The target is the Azospirillaceae protein TonB: MSDLEPLFRPRLQYPERALRLRREGRVIVEFRIGNDGAPQDVRVVEAIPPGLFEQSALRYAAGLRYHPGEKPPHPAETMGRERDRQRLEVRFEMRGQA

The starting antibody Fv, numbered sequentially along each chain: VH: QVQLQESGPGLVKPSETLSLTCTVSGFLDGNYNWHWVRQAPGKGLEWLGVIMGGGLTKYNTPFTSRLTISVDTSKNQFSLKLSSVTAADTAVYYCARQDDFPIDHWGQGTLVTVSS VL: EIVLTQSPDFQSVTPKEKVTITCRASQSAEDYLHWYQQKPDQSPKLLIKHANELLSGIPSRFSGSGSGTDFTLTINSLEAEDAATYYCQQGSFTPLTFGQGTKLEIK

Predicted complex (target, then binder):
Amino acid sequence: MSDLEPLFRPRLQYPERALRLRREGRVIVEFRIGNDGAPQDVRVVEAIPPGLFEQSALRYAAGLRYHPGEKPPHPAETMGRERDRQRLEVRFEMRGQA
Amino acid sequence: QVQLQESGPGLVKPSETLSLTCTVSGFLDGNYNWHWVRQAPGKGLEWLGVIMGGGLTKYNTPFTSRLTISVDTSKNQFSLKLSSVTAADTAVYYCARQDDFPIDHWGQGTLVTVSS
Amino acid sequence: EIVLTQSPDFQSVTPKEKVTITCRASQSAEDYLHWYQQKPDQSPKLLIKHANELLSGIPSRFSGSGSGTDFTLTINSLEAEDAATYYCQQGSFTPLTFGQGTKLEIK
């Protein structure tokens, strides 16, 4: 688990409408870590509630940076390899905005 | 002050693709979510799916293999395609906008009949 | 999936009487429960959002209450124009779901 800690986490941006409406939520995102350490195929698995936090969560997840993968010795190895799917819960809490 | 208007064929043959377009008269704002909901004659409301900002879609489980929702921002339109239709797909189809969490504006609805 | 069950399915009512419609969720929807009115041959109209927030332009005879799994729509003094089908809808989880509807008719 600690081996998959990101090197960099961008600032989580609270959606302006959610702040105005005083709403909290959470989004579960999935992605894979590319060989350059950048997340790829970032998608929303679940949003609670749906319809408000998804874009901010996707932007946050896409901005994460991980350790780059080792240089592959052959192109065929790269074609068949991808890091395991990562699942991350992004929380939107008003206390974190103070 | 948003107004939504559904358009498309009112009659579709079985096994074909139902295709509808919703035109948004105001501004197709990426901060809103855009839904399709249908209602079979004499029946209740059934949520079909949503397209959200960034092109994100979610579909109701029975429709995941047959439904596509897309957006054309240059025309202020979003669309529904439902493939392989049967008589069970006969319904009034509504497009709708979601502001925060409720769907707050609905189109007039358009009846689509699936029949030979 | 959250199943919403409304009660009653149908009610014939006299003008000026109080009407109560209930909506029960199979699991908590918190306050993401909304009420819609649909008159014959019309699209649905949002009446109440977040269980109890009456929308602008909706008559004050309409009110909503509840949270979690049990919700109520009340019409305190029914008008003839209130004859319609009423739906609850939850927005807490996808798929978004509606109750089966409650049809009110005027005696």
């Amino acid at each position: 688990m600690s081996d998959l800690e990101p090197l960099f986490r961008p600032r989580l941006q609270y959606p302006e409408r959610a702040l105005r409406l005083r709403r909290e939520g959470r989004v579960i995102v999935e992605f894979r870590i590319g060989n350059d350490g950048a997340p790829q195929d970032v998608r929303v698995v679940e949003a609670i509630p749906p319809g408000l936090f998804e874009q901010s969560a996707l932007r946050y997840a896409a901005g994460l940076r991980y350790h780059p993968g080792e240089k592959p010795p052959h192109p065929a190895e790269t074609m068949g390899r991808e890091r395991d799917r990562q699942r991350l819960e992004v929380r939107f809490e008003m206390r974190g905005q103070a | 002050q948003v107004q939504l208007q559904e358009s498309g064929p009112g009659l579709v043959k079985p096994s074909e693709t139902l295709s509808l377009t919703c035109t948004v008269s105001g501004f197709l704002d990426g901060n809103y979510n855009w839904h399709w909901v249908r209602q079979a004659p004499g029946k209740g409301l059934e949520w079909l799916g949503v397209i959200m900002g960034g092109g994100l879609t979610k579909y109701n489980t029975p429709f995941t293999s047959r439904l596509t929702i897309s957006v054309d921002t240059s025309k202020n339109q979003f669309s529904l395609k439902l493939s392989s239709v049967t008589a069970a797909d006969t319904a009034v189809y509504y497009c709708a906008r979601q502001d925060d969490f409720p769907i707050d504006h609905w189109g007039q609805g358009t009846l689509v009949t699936v029949s030979s | 999936e959250i199943v919403l069950t409304q009660s009653p399915d149908f009610q014939s009512v006299t003008p000026k009487e109080k009407v109560t419609i209930t909506c029960r969720a199979s699991q908590s929807a918190e306050d993401y429960l909304h009420w819609y009115q649909q008159k014959p041959d019309q699209s649905p109209k949002l009446l109440i959002k977040h269980a109890n927030e009456l929308l602008s332009g909706i008559p004050s005879r309409f009110s909503g209450s509840g949270s979690g799994t049990d919700f109520t729509l009340t019409i305190n003094s029914l008008e003839a124009e209130d004859a319609a089908t009423y739906y609850c809808q939850q927005g807490s989880f996808t798929p978004l779901t509606f109750g089966q509807g409650t049809k009110l008719e005027i005696k």

All structures and outcomes here come from comparing computed models, not from measurements.

The first step is VH N33→Y, in CDR-H1, where the asparagine lies against target G51 and hydrogen-bonds to its backbone. The variant underperforms in silico, so the starting design remains the parent, the best design so far. No reliable pose emerges; the ring may be too large for so close an approach.

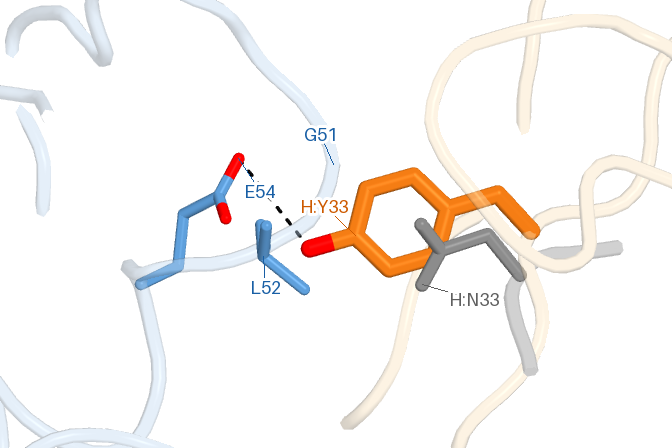
VH N33→Y near target G51, L52 and E54, with the old side chain gray, the new one orange and target residues blue. These views use one predicted model apiece and draw its polar contacts as dashes; the text follows the consensus of the predictions, so the two can differ.

VL G91→R puts a long, charged side chain on a CDR-L3 glycine that only grazes target P49 and P50. Computed binding drops sharply. The complex cannot be modelled with confidence, possibly because there is little room beside the prolines.

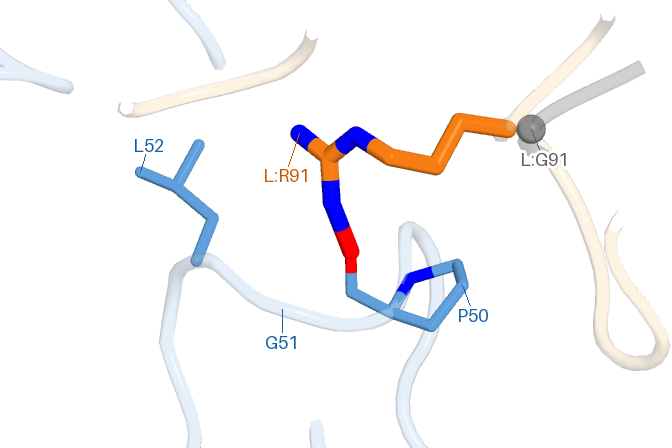
VL G91→R beside target P50, G51 and L52.

VH D100→K + VL D31→Q replaces two acids: the first, in CDR-H3, rests on target L21, and the second, in CDR-L1, forms a salt bridge with target R23. Together they are predicted to destabilize the complex severely, and the pose becomes uncertain. Losing negative charge near the target's arginines is a plausible cause, though neither change is tested alone.

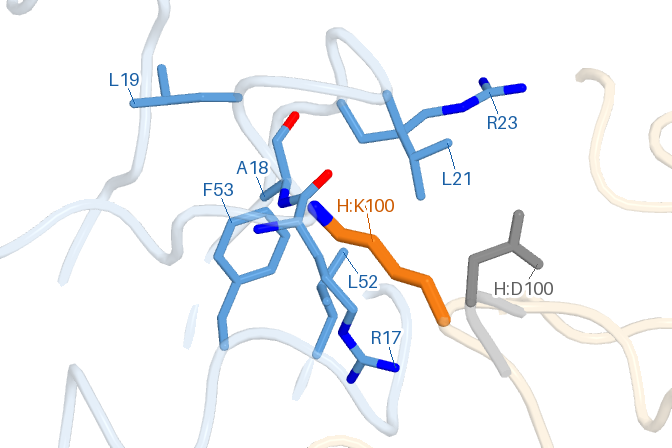
VH D100→K, overlaid on the parent's pose, with target R17, L21 and R23.

VL Y32→W enlarges a CDR-L1 ring that lies against target R23 and P49. This is expected to be a much weaker binder. With no dependable pose to inspect, a poor fit for the broader indole is only a guess.

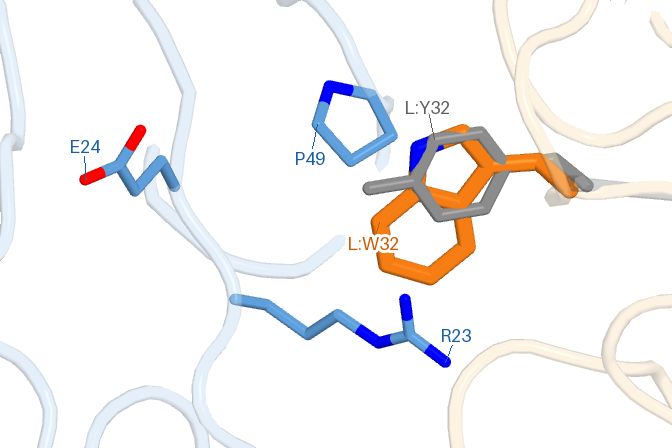
VL Y32→W with target R23, E24 and P49.

In CDR-H3, VH Q98→M replaces a glutamine that just brushes target P50 and G51. Computed binding goes up, and the variant becomes the parent. Methionine makes equally faint contact, while target R23 trades its salt bridge with VL D31 for one with VH D100. These contacts do not clearly explain the gain.

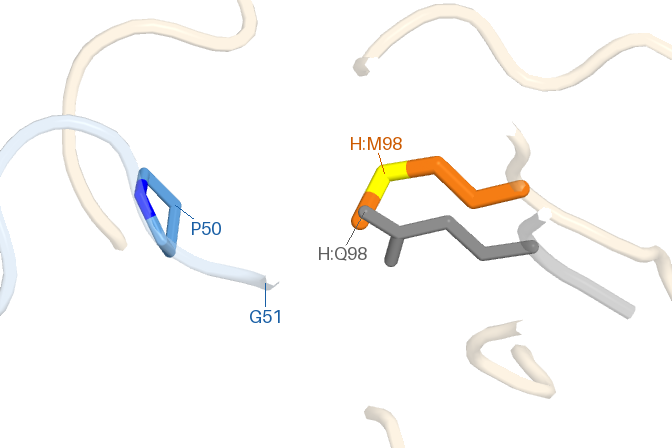
VH Q98→M next to target P50 and G51.

The next step is VH M52→Y + VL E30→S. The CDR-H2 methionine leans on target E54, while the CDR-L1 glutamate has no lasting contact. The pair underperforms badly in silico. It yields no trustworthy pose, and the loss cannot be assigned to either change.

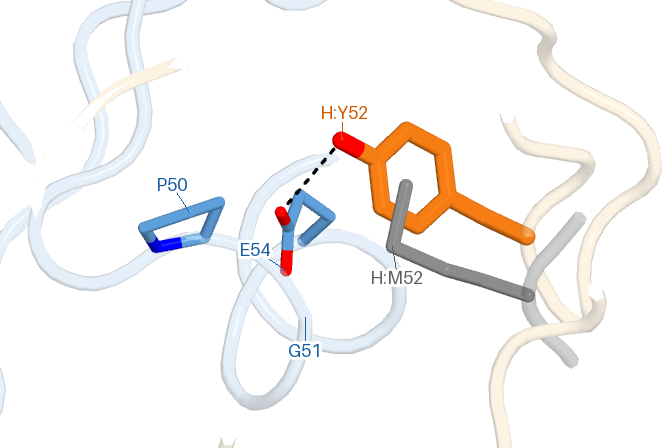
VH M52→Y with target P50, G51 and E54.

VH N33→T tries a small polar residue in place of the asparagine bonded to the backbone of target G51. The change is expected to hurt greatly, and the binding mode is unresolved. Since both tyrosine and threonine fall short, the position probably depends on the reach and geometry of asparagine's amide.

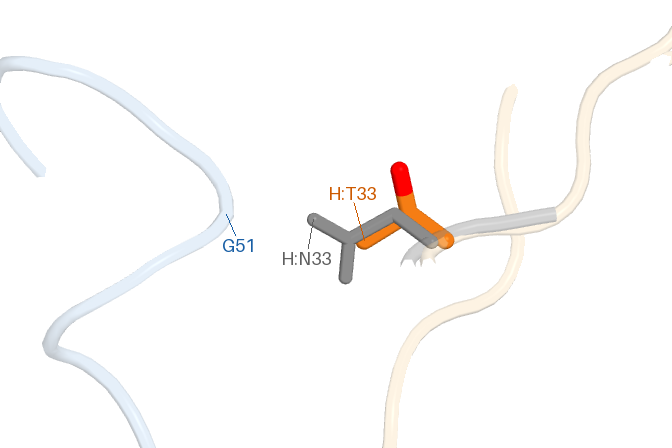
VH N33→T beside target G51.

VH G53→T + VL S92→E alters a CDR-H2 glycine whose backbone hydrogen-bonds to target Q55, and a CDR-L3 serine that skims target A47 through P50. Computed binding falls steeply, leaving no credible pose. Threonine might distort the loop, or glutamate might sit poorly against a nonpolar stretch; this step cannot separate the two.

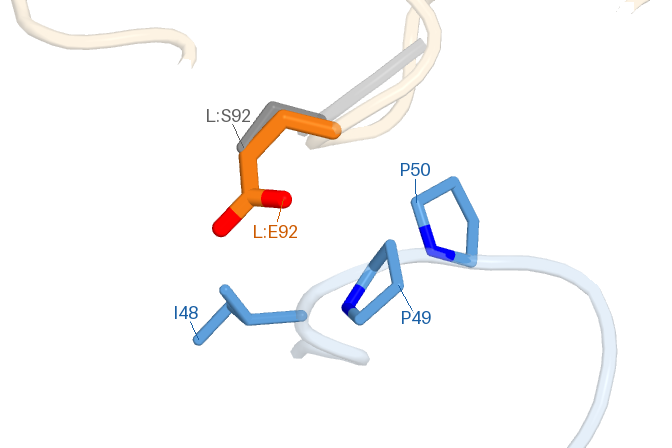
VL S92→E, superimposed on the parent's pose, with target I48, P49 and P50.

VH F101→Y adds a hydroxyl to the CDR-H3 ring nestled among target R23, P49 and L52. It is predicted to destabilize the complex. Tyrosine keeps the same neighbours, so the cost may lie in burying a polar group without a hydrogen-bond partner.

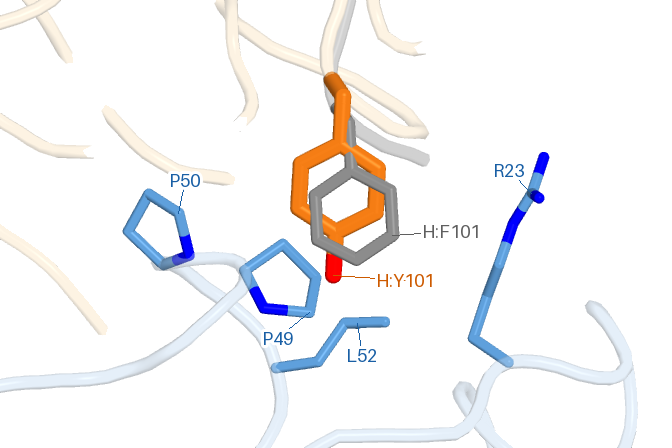
VH F101→Y among target R23, P49, P50 and L52.

VL Y32→R + VL F93→L removes two aromatic rings, which in this parent touch target P49 and I48, respectively. The result is expected to be a weaker binder. The arginine still meets target P49, and the leucine reaches target E46 as well as I48. The rings may offer better-fitting surfaces, but their separate contributions are unknown.

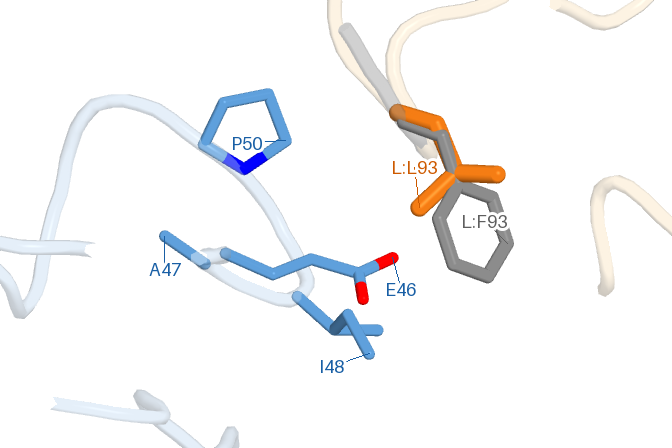
VL F93→L with target E46, A47, I48 and P50.

VL S92→Y places a ring on the CDR-L3 position where serine makes only glancing contact with target A47 through P50. The variant outperforms the parent by a wide margin in silico and replaces it, keeping VH M98. Tyrosine settles against target I48 and P49, while target R23 leaves VH D100 to pair with VL D31 and touch VL Y32 again. Covering nonpolar surface that serine left exposed likely accounts for the gain.

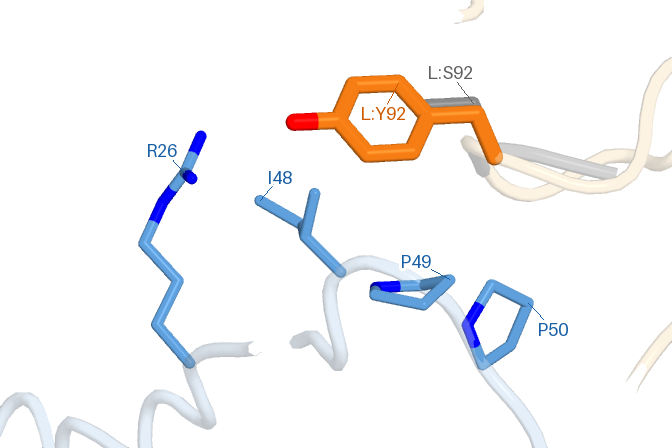
VL S92→Y with target R26, I48, P49 and P50.

VH M52→Y now comes alone, replacing the methionine that rests on target E54. Computed binding goes down. Tyrosine touches target G51 and E54 and hydrogen-bonds to the latter, but VH G53 loses its bond to target Q55 and VL Y32 loses contact with target R23. Accommodating the ring seems to cost more than the new bond returns.

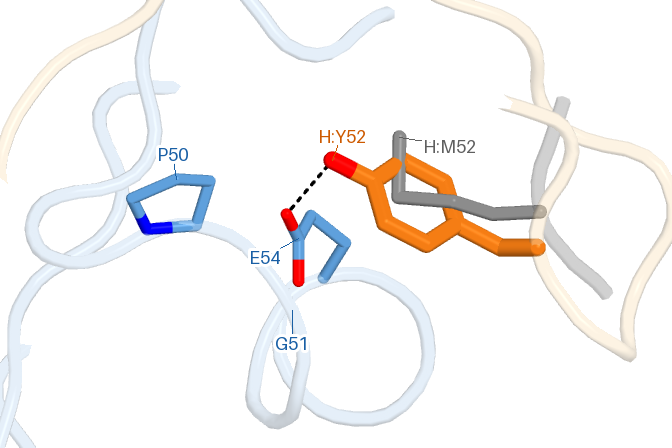
VH M52→Y near target P50, G51 and E54.

Also in CDR-H2, VH L56→D swaps a leucine lying against target E54 for a short acid. This is predicted to destabilize the complex strongly. Aspartate scarcely reaches target V44, Q55 and L58, and the bond from VH G53 to target Q55 disappears. Lost packing and repulsion from target E54 are both plausible causes.

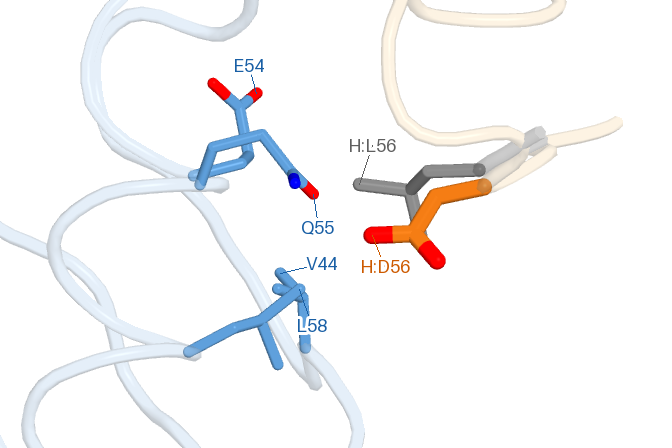
VH L56→D with target V44, E54, Q55 and L58.

VL G91→L tests a nonpolar side chain at the glycine that lightly touches target P49 and P50. In silico, it underperforms heavily. Leucine contacts target P50, VH D100 pairs with target R23, and VL F93 reaches target E46. However, VL Y32 comes away from target R23, and VL Y92 from target P49. As with arginine, added bulk here probably crowds the interface.

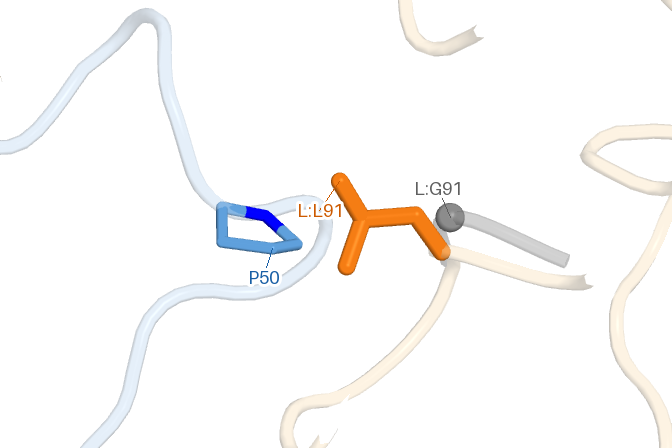
VL G91→L beside target P50.

VH L56→E brings a longer acid to the leucine position beside target E54. The change is expected to hurt. Glutamate lies against target L58 instead, and VH G53 again loses its bond to target Q55. Its extra methylene may recover some packing, which would explain a milder loss than with aspartate.

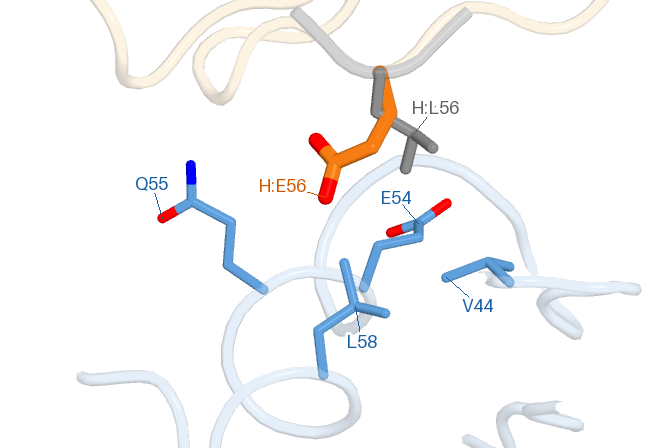
VH L56→E with target V44, E54, Q55 and L58.

VH M98→Q + VL F93→R restores glutamine where methionine grazes target P50 and G51, and replaces the CDR-L3 ring on target I48. The variant is expected to be a stronger binder and becomes the parent. Arginine keeps the contact with target I48 and adds a salt bridge to target E46, while the glutamine's contacts stay faint and VL Y92 loses target P49. The salt bridge is the likeliest explanation, although no variant isolates it.

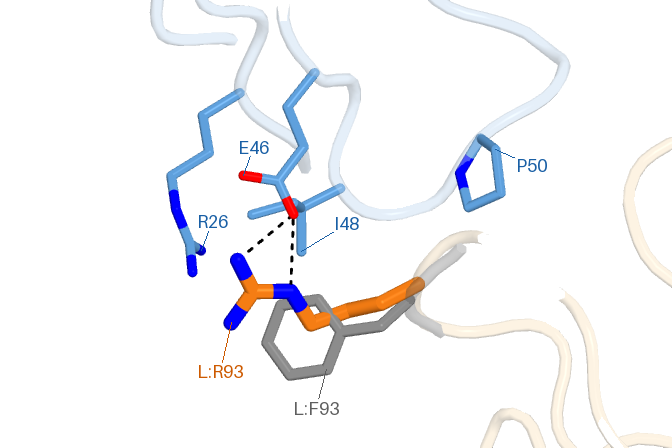
VL F93→R with target R26, E46, I48 and P50.

VL H50→L replaces a CDR-L2 histidine that both touches and hydrogen-bonds to target R23. Computed binding is essentially unchanged, and the parent is kept. Leucine retains the contact without the bond, while VH F101 gains target L21 and loses target P49. The bond may contribute little, or repacking may offset its loss.

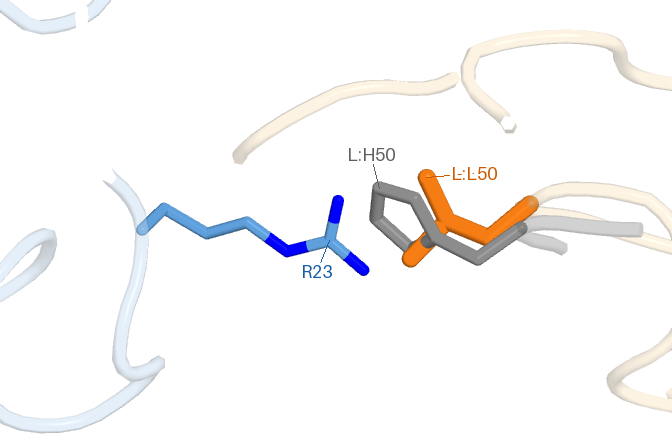
VL H50→L beside target R23.

The best design overall carries VL S92→Y + VL F93→R, with VH Q98 as it began, and far outperforms the start in silico: VH: QVQLQESGPGLVKPSETLSLTCTVSGFLDGNYNWHWVRQAPGKGLEWLGVIMGGGLTKYNTPFTSRLTISVDTSKNQFSLKLSSVTAADTAVYYCARQDDFPIDHWGQGTLVTVSS VL: EIVLTQSPDFQSVTPKEKVTITCRASQSAEDYLHWYQQKPDQSPKLLIKHANELLSGIPSRFSGSGSGTDFTLTINSLEAEDAATYYCQQGYRTPLTFGQGTKLEIK

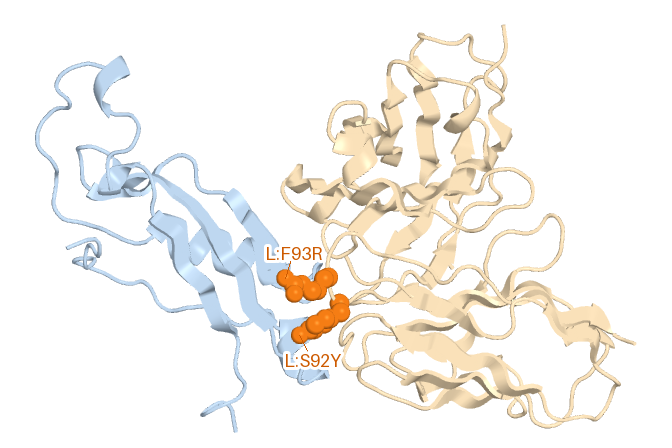
The final complex, with the target pale blue, the binder pale orange, and VL S92→Y + VL F93→R as orange spheres.

The predictions favor a binder that covers the target's nonpolar I48–L52 loop and meets the surrounding charges with opposite ones. Over the loop, that means tyrosine at VL 92 and VL 32, phenylalanine at VH 101, and VL T94 against target P50. Around it, the best model pairs VL R93 with target E46, VL D31 with target R23, and VH D99 and D100 with target R17. Hydrogen bonds from VH N33 to target G51 and from the VH G53 backbone to target Q55 appear worth preserving, as do the nonpolar VH M52 and L56. VL 50 accepts histidine or leucine.

The predictions disfavor bulk at VL 91, acids at VH 56, tyrosine at VH 52 or 101, tryptophan at VL 32, either replacement tried at VH 33, and the joint replacement of VH D100 and VL D31 with lysine and glutamine. Any new contact has to be weighed against those it displaces.